# A minibinder for small ribosomal subunit protein uS11

The target is small ribosomal subunit protein uS11.

Target sequence: MAKEAARVRRRERKNITSGVAHVNSTFNNTMITITDAQGNAIAWSSAGAKGFKGSRKSTPFAAQIAAEDCAKKAQEHGMKSLEVEVCGPGSGRESALRALQAAGFMITSIRDVTPIPHNGCRPRKKRRV

Starting binder: SMFEHWARLARTVFYSVKKKLGGLYEEELRALKRMLDRARTIDEVMEFMDKIEALYEKWEAEQ

Structure prediction before any mutation:
């Protein structure tokens, strides 16, 4: 029994050809998630699940391995193009991007979506522009 | 926040895995959902991610 076949009993749907790669990194971790345009997860991978431990989970190599794993899974759904959203400062962002490109995806855009560090409980002057 | 961003993606992954497992491993999935719901840091979200990916891989190996 093939892994994708466990839930693929129907073949009338077209492949999911485009989506969004969320490359999330911190000092301690890297997570790669690929979603469709609606935000549903299609493929995911983390450095920890690939056997990296401790500080090695945030290395460029761990990010490369996680991205390669995630790319293979997304390609099984027929995905060909990705927008990339990078979140967080970690050292693996470039390695993950290169791994996605090397897997053959067309990268249509790259955005940094790291939320602005904002202390929501601080009373600040109103900024209206 | 970064935490909310990571947690939202993790919840999306949880439901995708639950759907694919089709009713199997429900006790383990409930425990993982509680872990995710209790998470307050990105590191805790990543503990969840590591475990749910391991559960999914175990299920895949059994197929």
């Amino acid at each position: 029994m093939a892994k994708e076949a466990a839930r693929v009993r129907r073949r009338e749907r077209k492949n999911i050809t485009s989506g969004v790669a969320h490359v999330n990194s911190t000092f301690n971790n890297t997570m790669i998630t690929i979603t469709d345009a609606q935000g549903n997860a299609i493929a995911w991978s983390s450095a920890g699940a690939k056997g990296f431990k401790g500080s090695r989970k945030s290395t460029p190599f761990a990010a490369q391995i996680a991205a390669e794993d995630c790319a293979k899974k997304a390609q099984e759904h027929g995905m060909k193009s990705l927008e990339v959203e990078v979140c967080g400062p970690g050292s693996g962002r470039e390695s993950a991007l290169r791994a996605l490109q090397a897997a053959g995806f067309m990268i249509t855009s790259i955005r940094d979506v790291t939320p602005i560090p904002h202390n929501g409980c601080r009373p600040r002057k109103k900024r209206r522009v | 926040s970064m935490f909310e961003h990571w947690a939202r993606l993790a919840r999306t992954v949880f439901y995708s895995v639950k759907k694919k497992l089709g009713g199997l491993y429900e006790e383990e999935l409930r425990a993982l959902k509680r872990m995710l719901d209790r998470a307050r840091t990105i590191d805790e979200v990543m503990e969840f991610m590591d475990k749910i990916e391991a559960l999914y891989e175990k299920w895949e190996a059994e197929q």

All structures and changes in binding described here come from computation, not from measurement.

## Helix 1 and the adjoining loop

The first step makes the swap G22A in the binder, and predicted affinity stays about level with that of the starting design, which serves as the baseline. Neither glycine nor alanine at this loop position keeps a lasting contact with the target, so the added methyl group appears to matter little. G22 is retained.

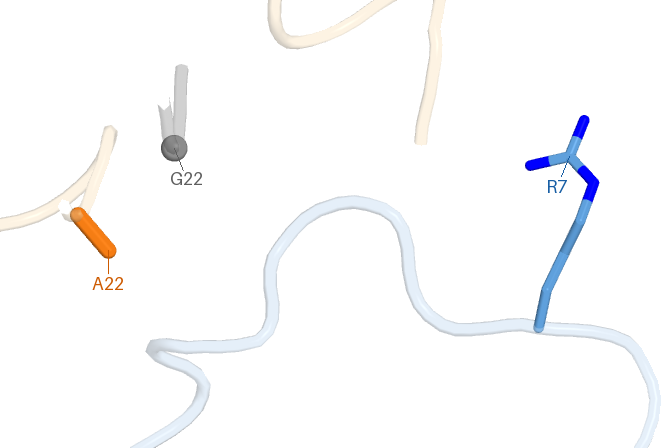
G22A near target R7, with the old side chain in gray, the new one in orange and the target's residues in blue. The close-ups each come from a single predicted structure, whose polar contacts are dashed; a bond that most other predictions lack is treated as absent in the text.

Pairing L9K with V13T gives a design that scores far below the baseline. In helix 1 of the binder, L9 rests against target H22 and M31, and V13 against target A41 and W44. The variant cannot be placed reliably on the target. Burying a charge and a hydroxyl where hydrocarbon used to sit is probably costly, although the two effects cannot be separated.

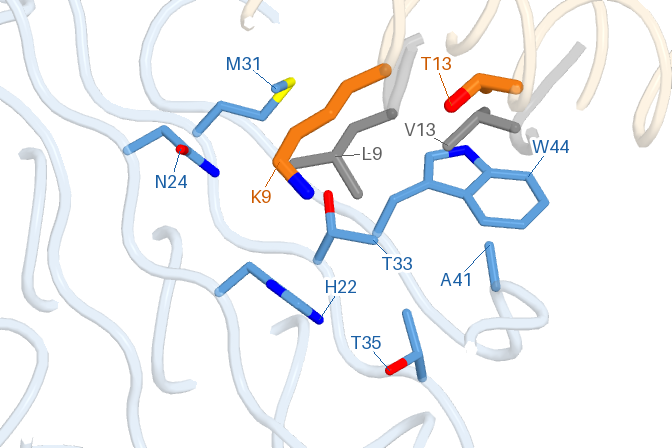
L9K and V13T among target H22, M31, A41, W44 and their neighbours.

With M2E, predicted affinity is lower. Binder M2 lies across target C87, G88, T114 and P115, whereas glutamate meets only C87 and P115. The hydrogen bond from binder D43 to target N29 also disappears. A carboxylate is likely a poor partner for this largely nonpolar patch.

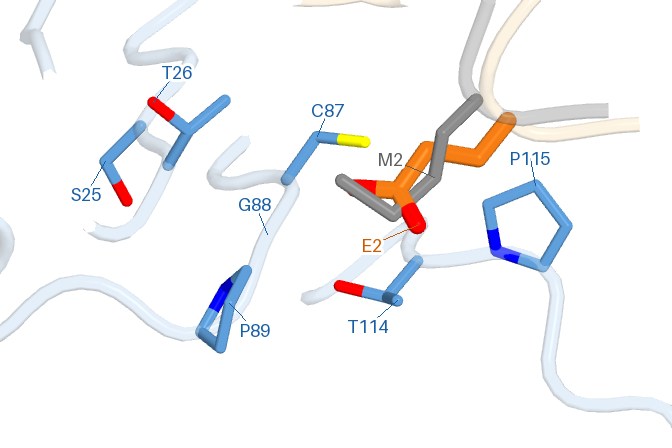
M2E beside target C87, G88, P89, T114 and P115.

M2F and V17A together score about the same as the baseline and are not kept. Phenylalanine covers the same patch as methionine and adds target P89. Alanine still touches target W44, and binder K20 gains a hydrogen bond to the backbone of target I42. Both swaps may be tolerated, or a gain from one may offset a loss from the other.

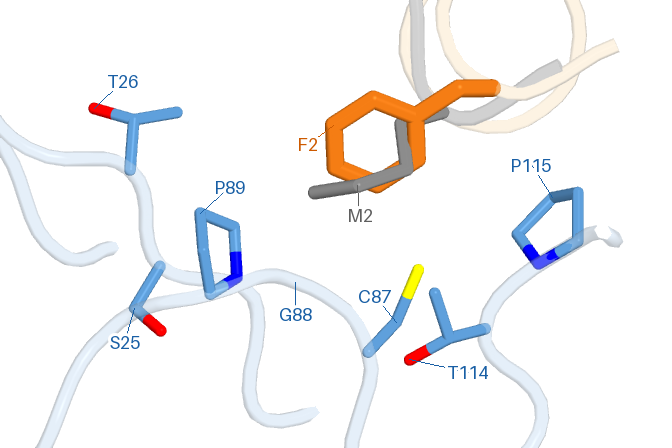
M2F beside target C87, G88, P89, T114 and P115.

V17Y leaves predicted affinity far lower. Binder V17 sits against target W44, and with tyrosine there is no dependable model of the complex. Since valine and alanine both fit here, the likely difficulty is a lack of room for a large ring.

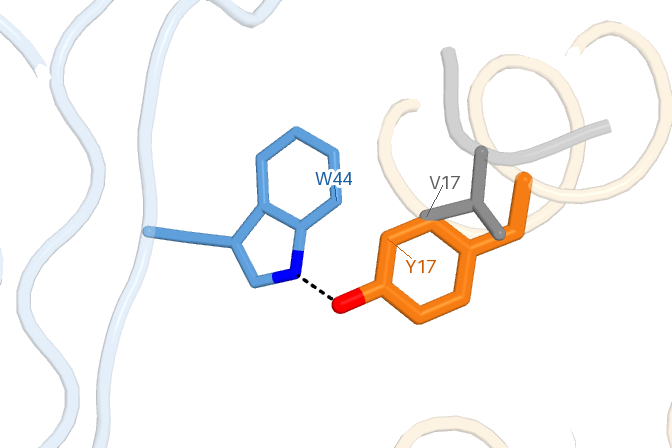
V17Y next to target W44.

## Helix 3 and the rim of the site

The next step combines S1T with M46R and scores below the baseline. Binder residue 1 only grazes target P115 in either form. In helix 3, binder M46 lies against target N29 and M31, but arginine keeps only N29, and binder E53 loses its contact with target W44. The loss of nonpolar packing between the two methionines is a plausible cause, though M46R is not tested alone.

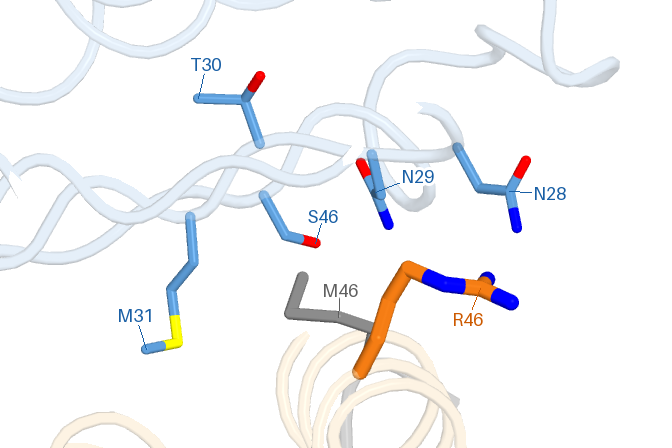
M46R with target N28, N29, T30, M31 and S46.

Predicted affinity is lower for K20W with G22Y. Binder K20 only brushes target H77, while tryptophan settles against target R9, R10 and E12. The tyrosine finds no regular partner, and binder D43 loses its hydrogen bond to target N29. The new contacts at the rim apparently fail to repay what this pair costs elsewhere.

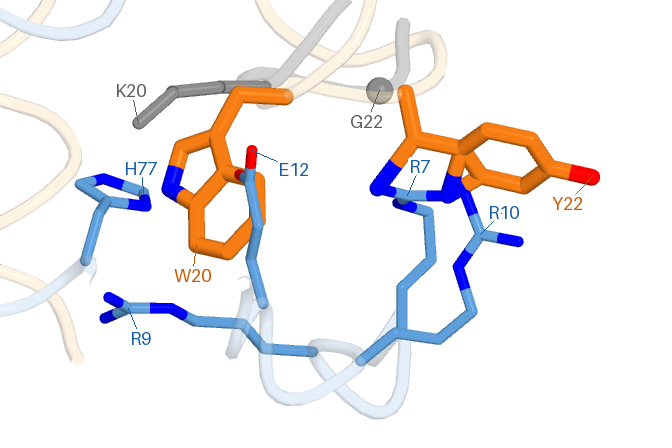
K20W and G22Y with target R7, R9, R10, E12 and H77.

E57D and E60D, which shorten two acidic side chains in helix 3, score above the baseline. Binder E57 forms a salt bridge with target K50, and aspartate pairs with both K50 and K73 of the target. Binder residue 60 has no persistent contact before or after, and binder M49 comes away from target W44. The shorter residue 57 may hold its charge better between the lysines, but the gain belongs to the pair of swaps. Both enter the baseline.

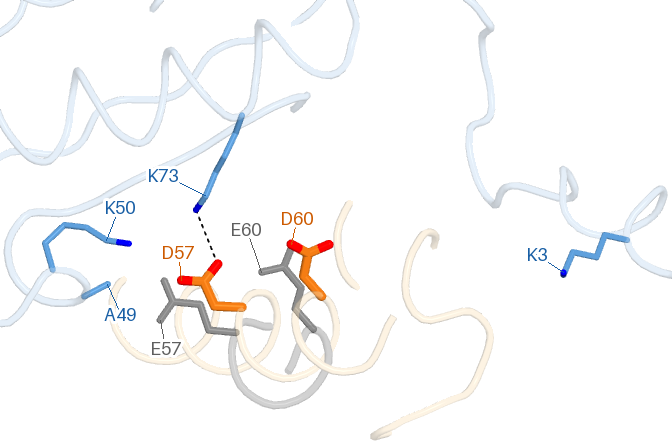
E57D and E60D with target K3, A49, K50 and K73.

## The binding face of helix 1

Against this new baseline, M2I with T12I has lower predicted affinity. Isoleucine at binder position 2 keeps target T114 and P115 but gives up G88 and P89, while position 12 meets target N40 and A41 as before. Binder M49 regains target W44, but binder D50 loses a salt bridge to target K57, and binder E53 loses contacts with target S45 and the backbone of S46. A side chain that branches near the backbone may lack the reach of methionine or phenylalanine at position 2, although T12I could contribute.

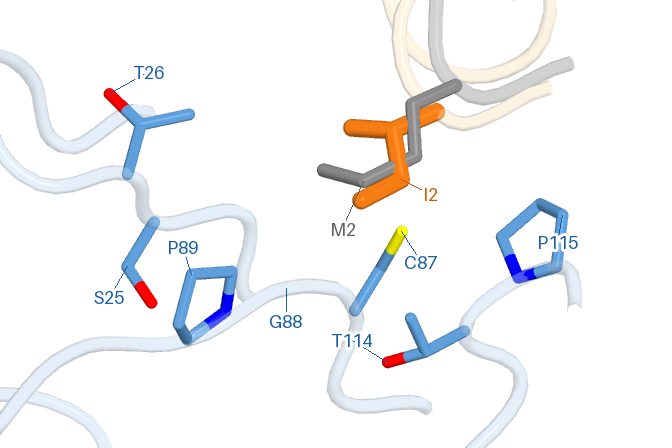
M2I beside target G88, P89, T114 and P115.

S16I scores far below the baseline. Binder S16 makes a hydrogen bond to the backbone of target A41 and nestles against target W44. The variant yields no trustworthy bound arrangement. Isoleucine has no hydroxyl and is bulkier, so it probably both removes the bond and crowds the site.

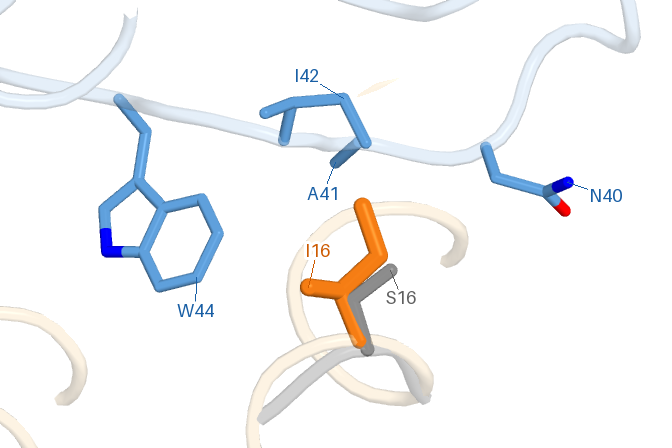
S16I laid onto the earlier design's pose, with target N40, A41, I42 and W44.

When L9N is joined by I42N, predicted affinity is far lower. Binder L9 packs against target H22 and M31, and binder I42 against target T26, but the asparagines merely skim these surfaces. Binder E53 also loses a hydrogen bond to target S46. Both variants with a polar residue at position 9 fare badly, which suggests a need for nonpolar packing there, though each carries a second swap.

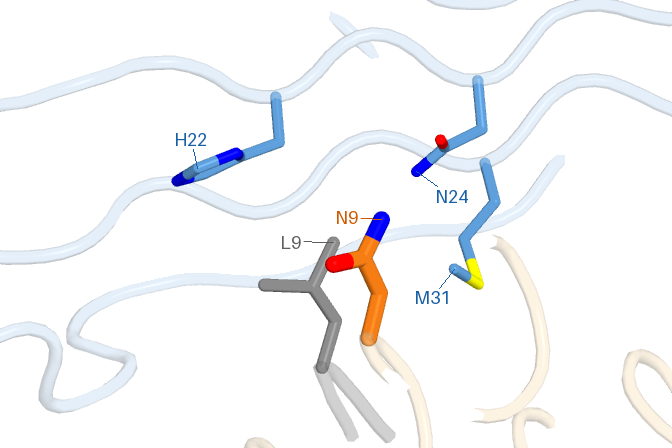
L9N with target H22, N24 and M31.

## The periphery and the charged contacts

The pair K19L and Q63M scores below the baseline. Neither binder position holds a contact with the target before or after the swaps. The salt bridge between binder D50 and target K57 is lost, but the local contacts do not explain the result.

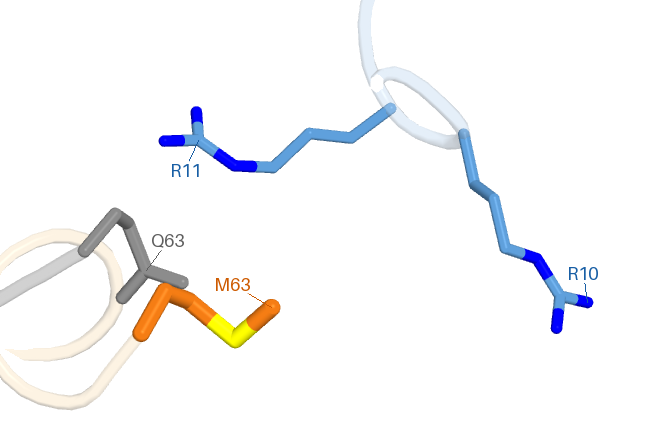
Q63M near target R10 and R11.

S1T with D50N gives lower predicted affinity. Binder residue 1 again only grazes target P115. At binder position 50, asparagine preserves the hydrogen bond to target S46 and the contact with G48, and adds a bond to the backbone of target A49. Being neutral, it cannot keep the salt bridge to target K57. The missing charge is the likelier explanation, although S1T cannot be excluded.

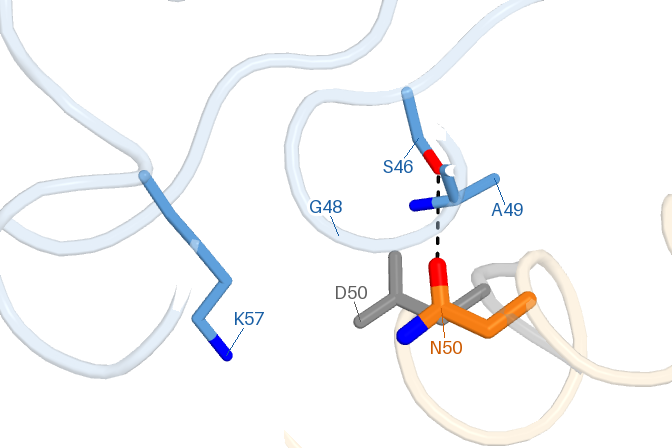
D50N with target S46, G48, A49 and K57.

Predicted affinity is essentially unchanged by T12I with K20E, and the baseline stands. Isoleucine lies on target N40 and A41 just as threonine does, and the glutamate comes only lightly against target R11. Binder D60 gains a salt bridge to that arginine, and binder M49 returns to target W44, without a net benefit. Position 12 seems able to take either branched side chain.

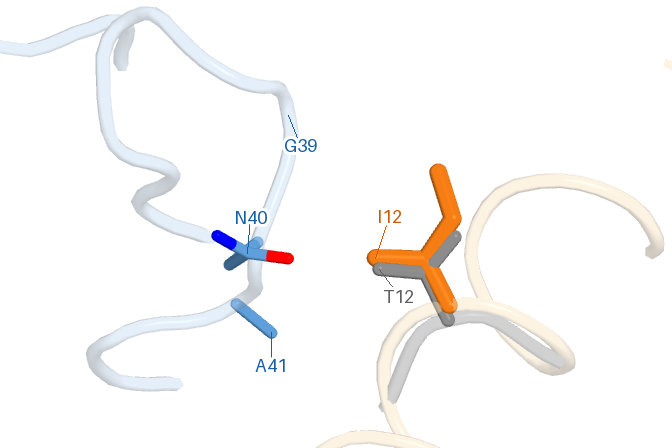
T12I with target G39, N40 and A41.

## Around target W44 and the neighbouring strands

V13L scores far below the baseline. Binder V13 abuts target W44, and the leucine variant has no convincing placement on the target. Leucine is also nonpolar and only one carbon larger, so the result points to a close fit in which size and shape matter.

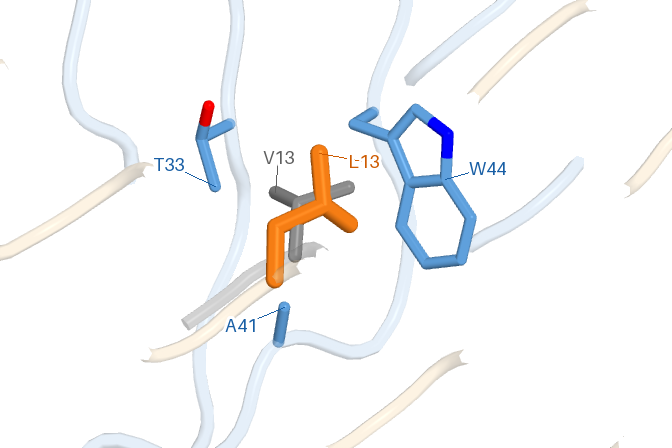
V13L with target T33, A41 and W44.

For S16L combined with D50W, predicted affinity is far lower. The swaps remove the binder hydroxyl that bonds to target A41 and the carboxylate that engages target S46 and K57. The modelled complex is too uncertain to show new contacts. Either bulky replacement could be responsible, and the earlier S16I result suggests that the change at position 16 may be enough.

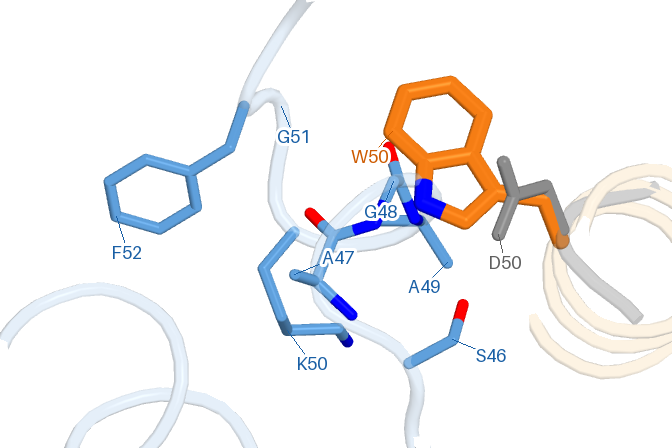
D50W laid onto the earlier design's pose, with target S46, G48, A49, K50 and their neighbours.

With K20R, predicted affinity is higher. Binder K20 has no regular partner in the baseline, whereas arginine makes a hydrogen bond to the backbone of target I42 and lies against target W44. Its flat guanidinium group can both donate hydrogen bonds and rest on an aromatic ring, which probably suits this spot. The gain comes despite the loss of the salt bridge from binder D50 to target K57, and R20 is carried forward.

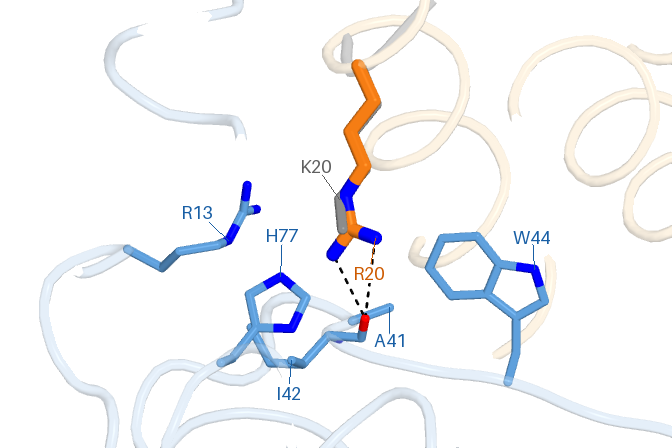
K20R with target A41, I42, W44 and H77.

E53T and D60L together score above the baseline that now contains R20. Binder E53 has hydrogen bonds to target S46 and salt bridges to target K50 and K73, but it also sits near the like charge of target D69. Threonine keeps only the packing against target W44 and A49, and the new leucine just reaches target K73.

Contacts also change farther away. Binder W6 gains a hydrogen bond to target N24 and trades target N29 for C87, while binder D43 bonds to target N28. Binder M2 leaves target G88, and binder H5 leaves target C87. Relief of repulsion or better overall seating may outweigh the lost polar bonds, but neither swap can be credited alone. Both join the baseline.

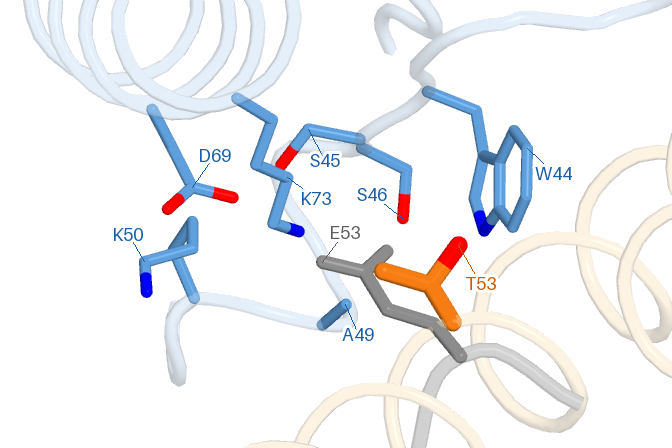
E53T with target W44, S46, A49, K50, D69 and K73.

H5N makes predicted affinity far lower. Binder H5 is only in glancing contact with target H22 and E85, whereas asparagine presses on target C87 and the binder shifts. Binder W6 loses both C87 and its hydrogen bond to target N24, and binder M46 loses target T30. New contacts from binder M2, L9 and M49 to target G88, M31 and W44, respectively, do not compensate. Histidine may help maintain the binder's seating despite touching so little, and it is retained.

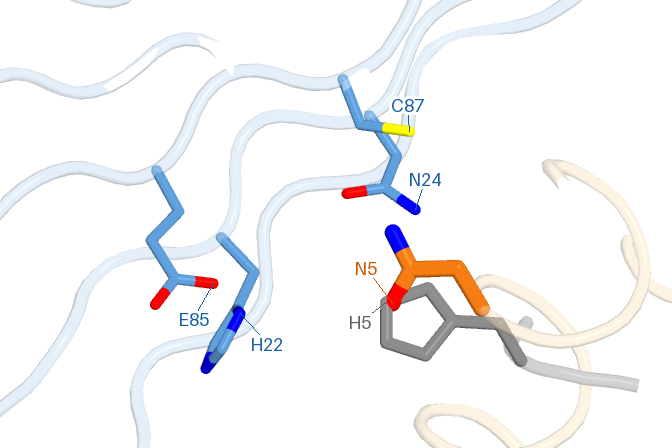
H5N with target H22, N24, E85 and C87.

## The interface as a whole

The best design differs from the start by K20R, E53T, E57D and E60L. Its predicted affinity is far higher than that of the starting binder, and its interface is modelled with confidence.

Final binder: SMFEHWARLARTVFYSVKKRLGGLYEEELRALKRMLDRARTIDEVMEFMDKITALYDKWLAEQ

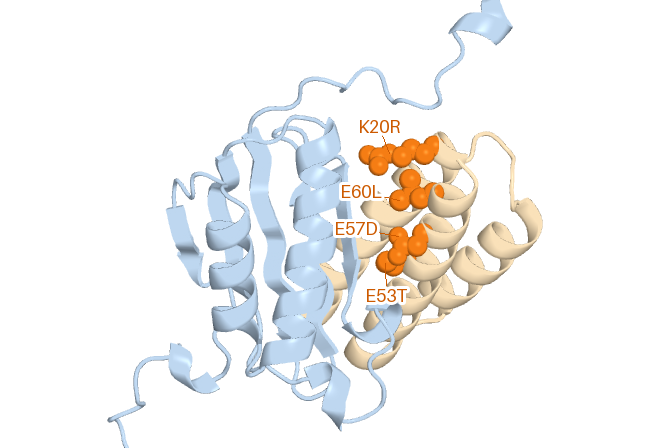
The whole final complex, with the target in pale blue, the binder in pale orange and the side chains that differ from the start as orange spheres.

The predictions favor a binder that surrounds target W44 with closely fitted side chains from helices 1 and 3. On the binder, these are valine at 13, a small nonpolar residue at 17, serine at 16 and arginine at 20, with the last two also bonding to the target's backbone. Binder T53 and Y56 complete the group. Along the neighbouring strands, the favored binder has methionine or perhaps phenylalanine at 2, keeps H5 and W6, and presents nonpolar L9, M46 and M49 toward target H22 and M31.

Acidic binder residues are favored at 50 and 57, where they face target lysines, while the charge at 53, near target D69, appears dispensable. The predictions weigh most heavily against added bulk at binder positions 13, 16 and 17, asparagine at 5 and, from paired swaps, polar residues at 9. They also disfavor glutamate at 2 and probably arginine at 46.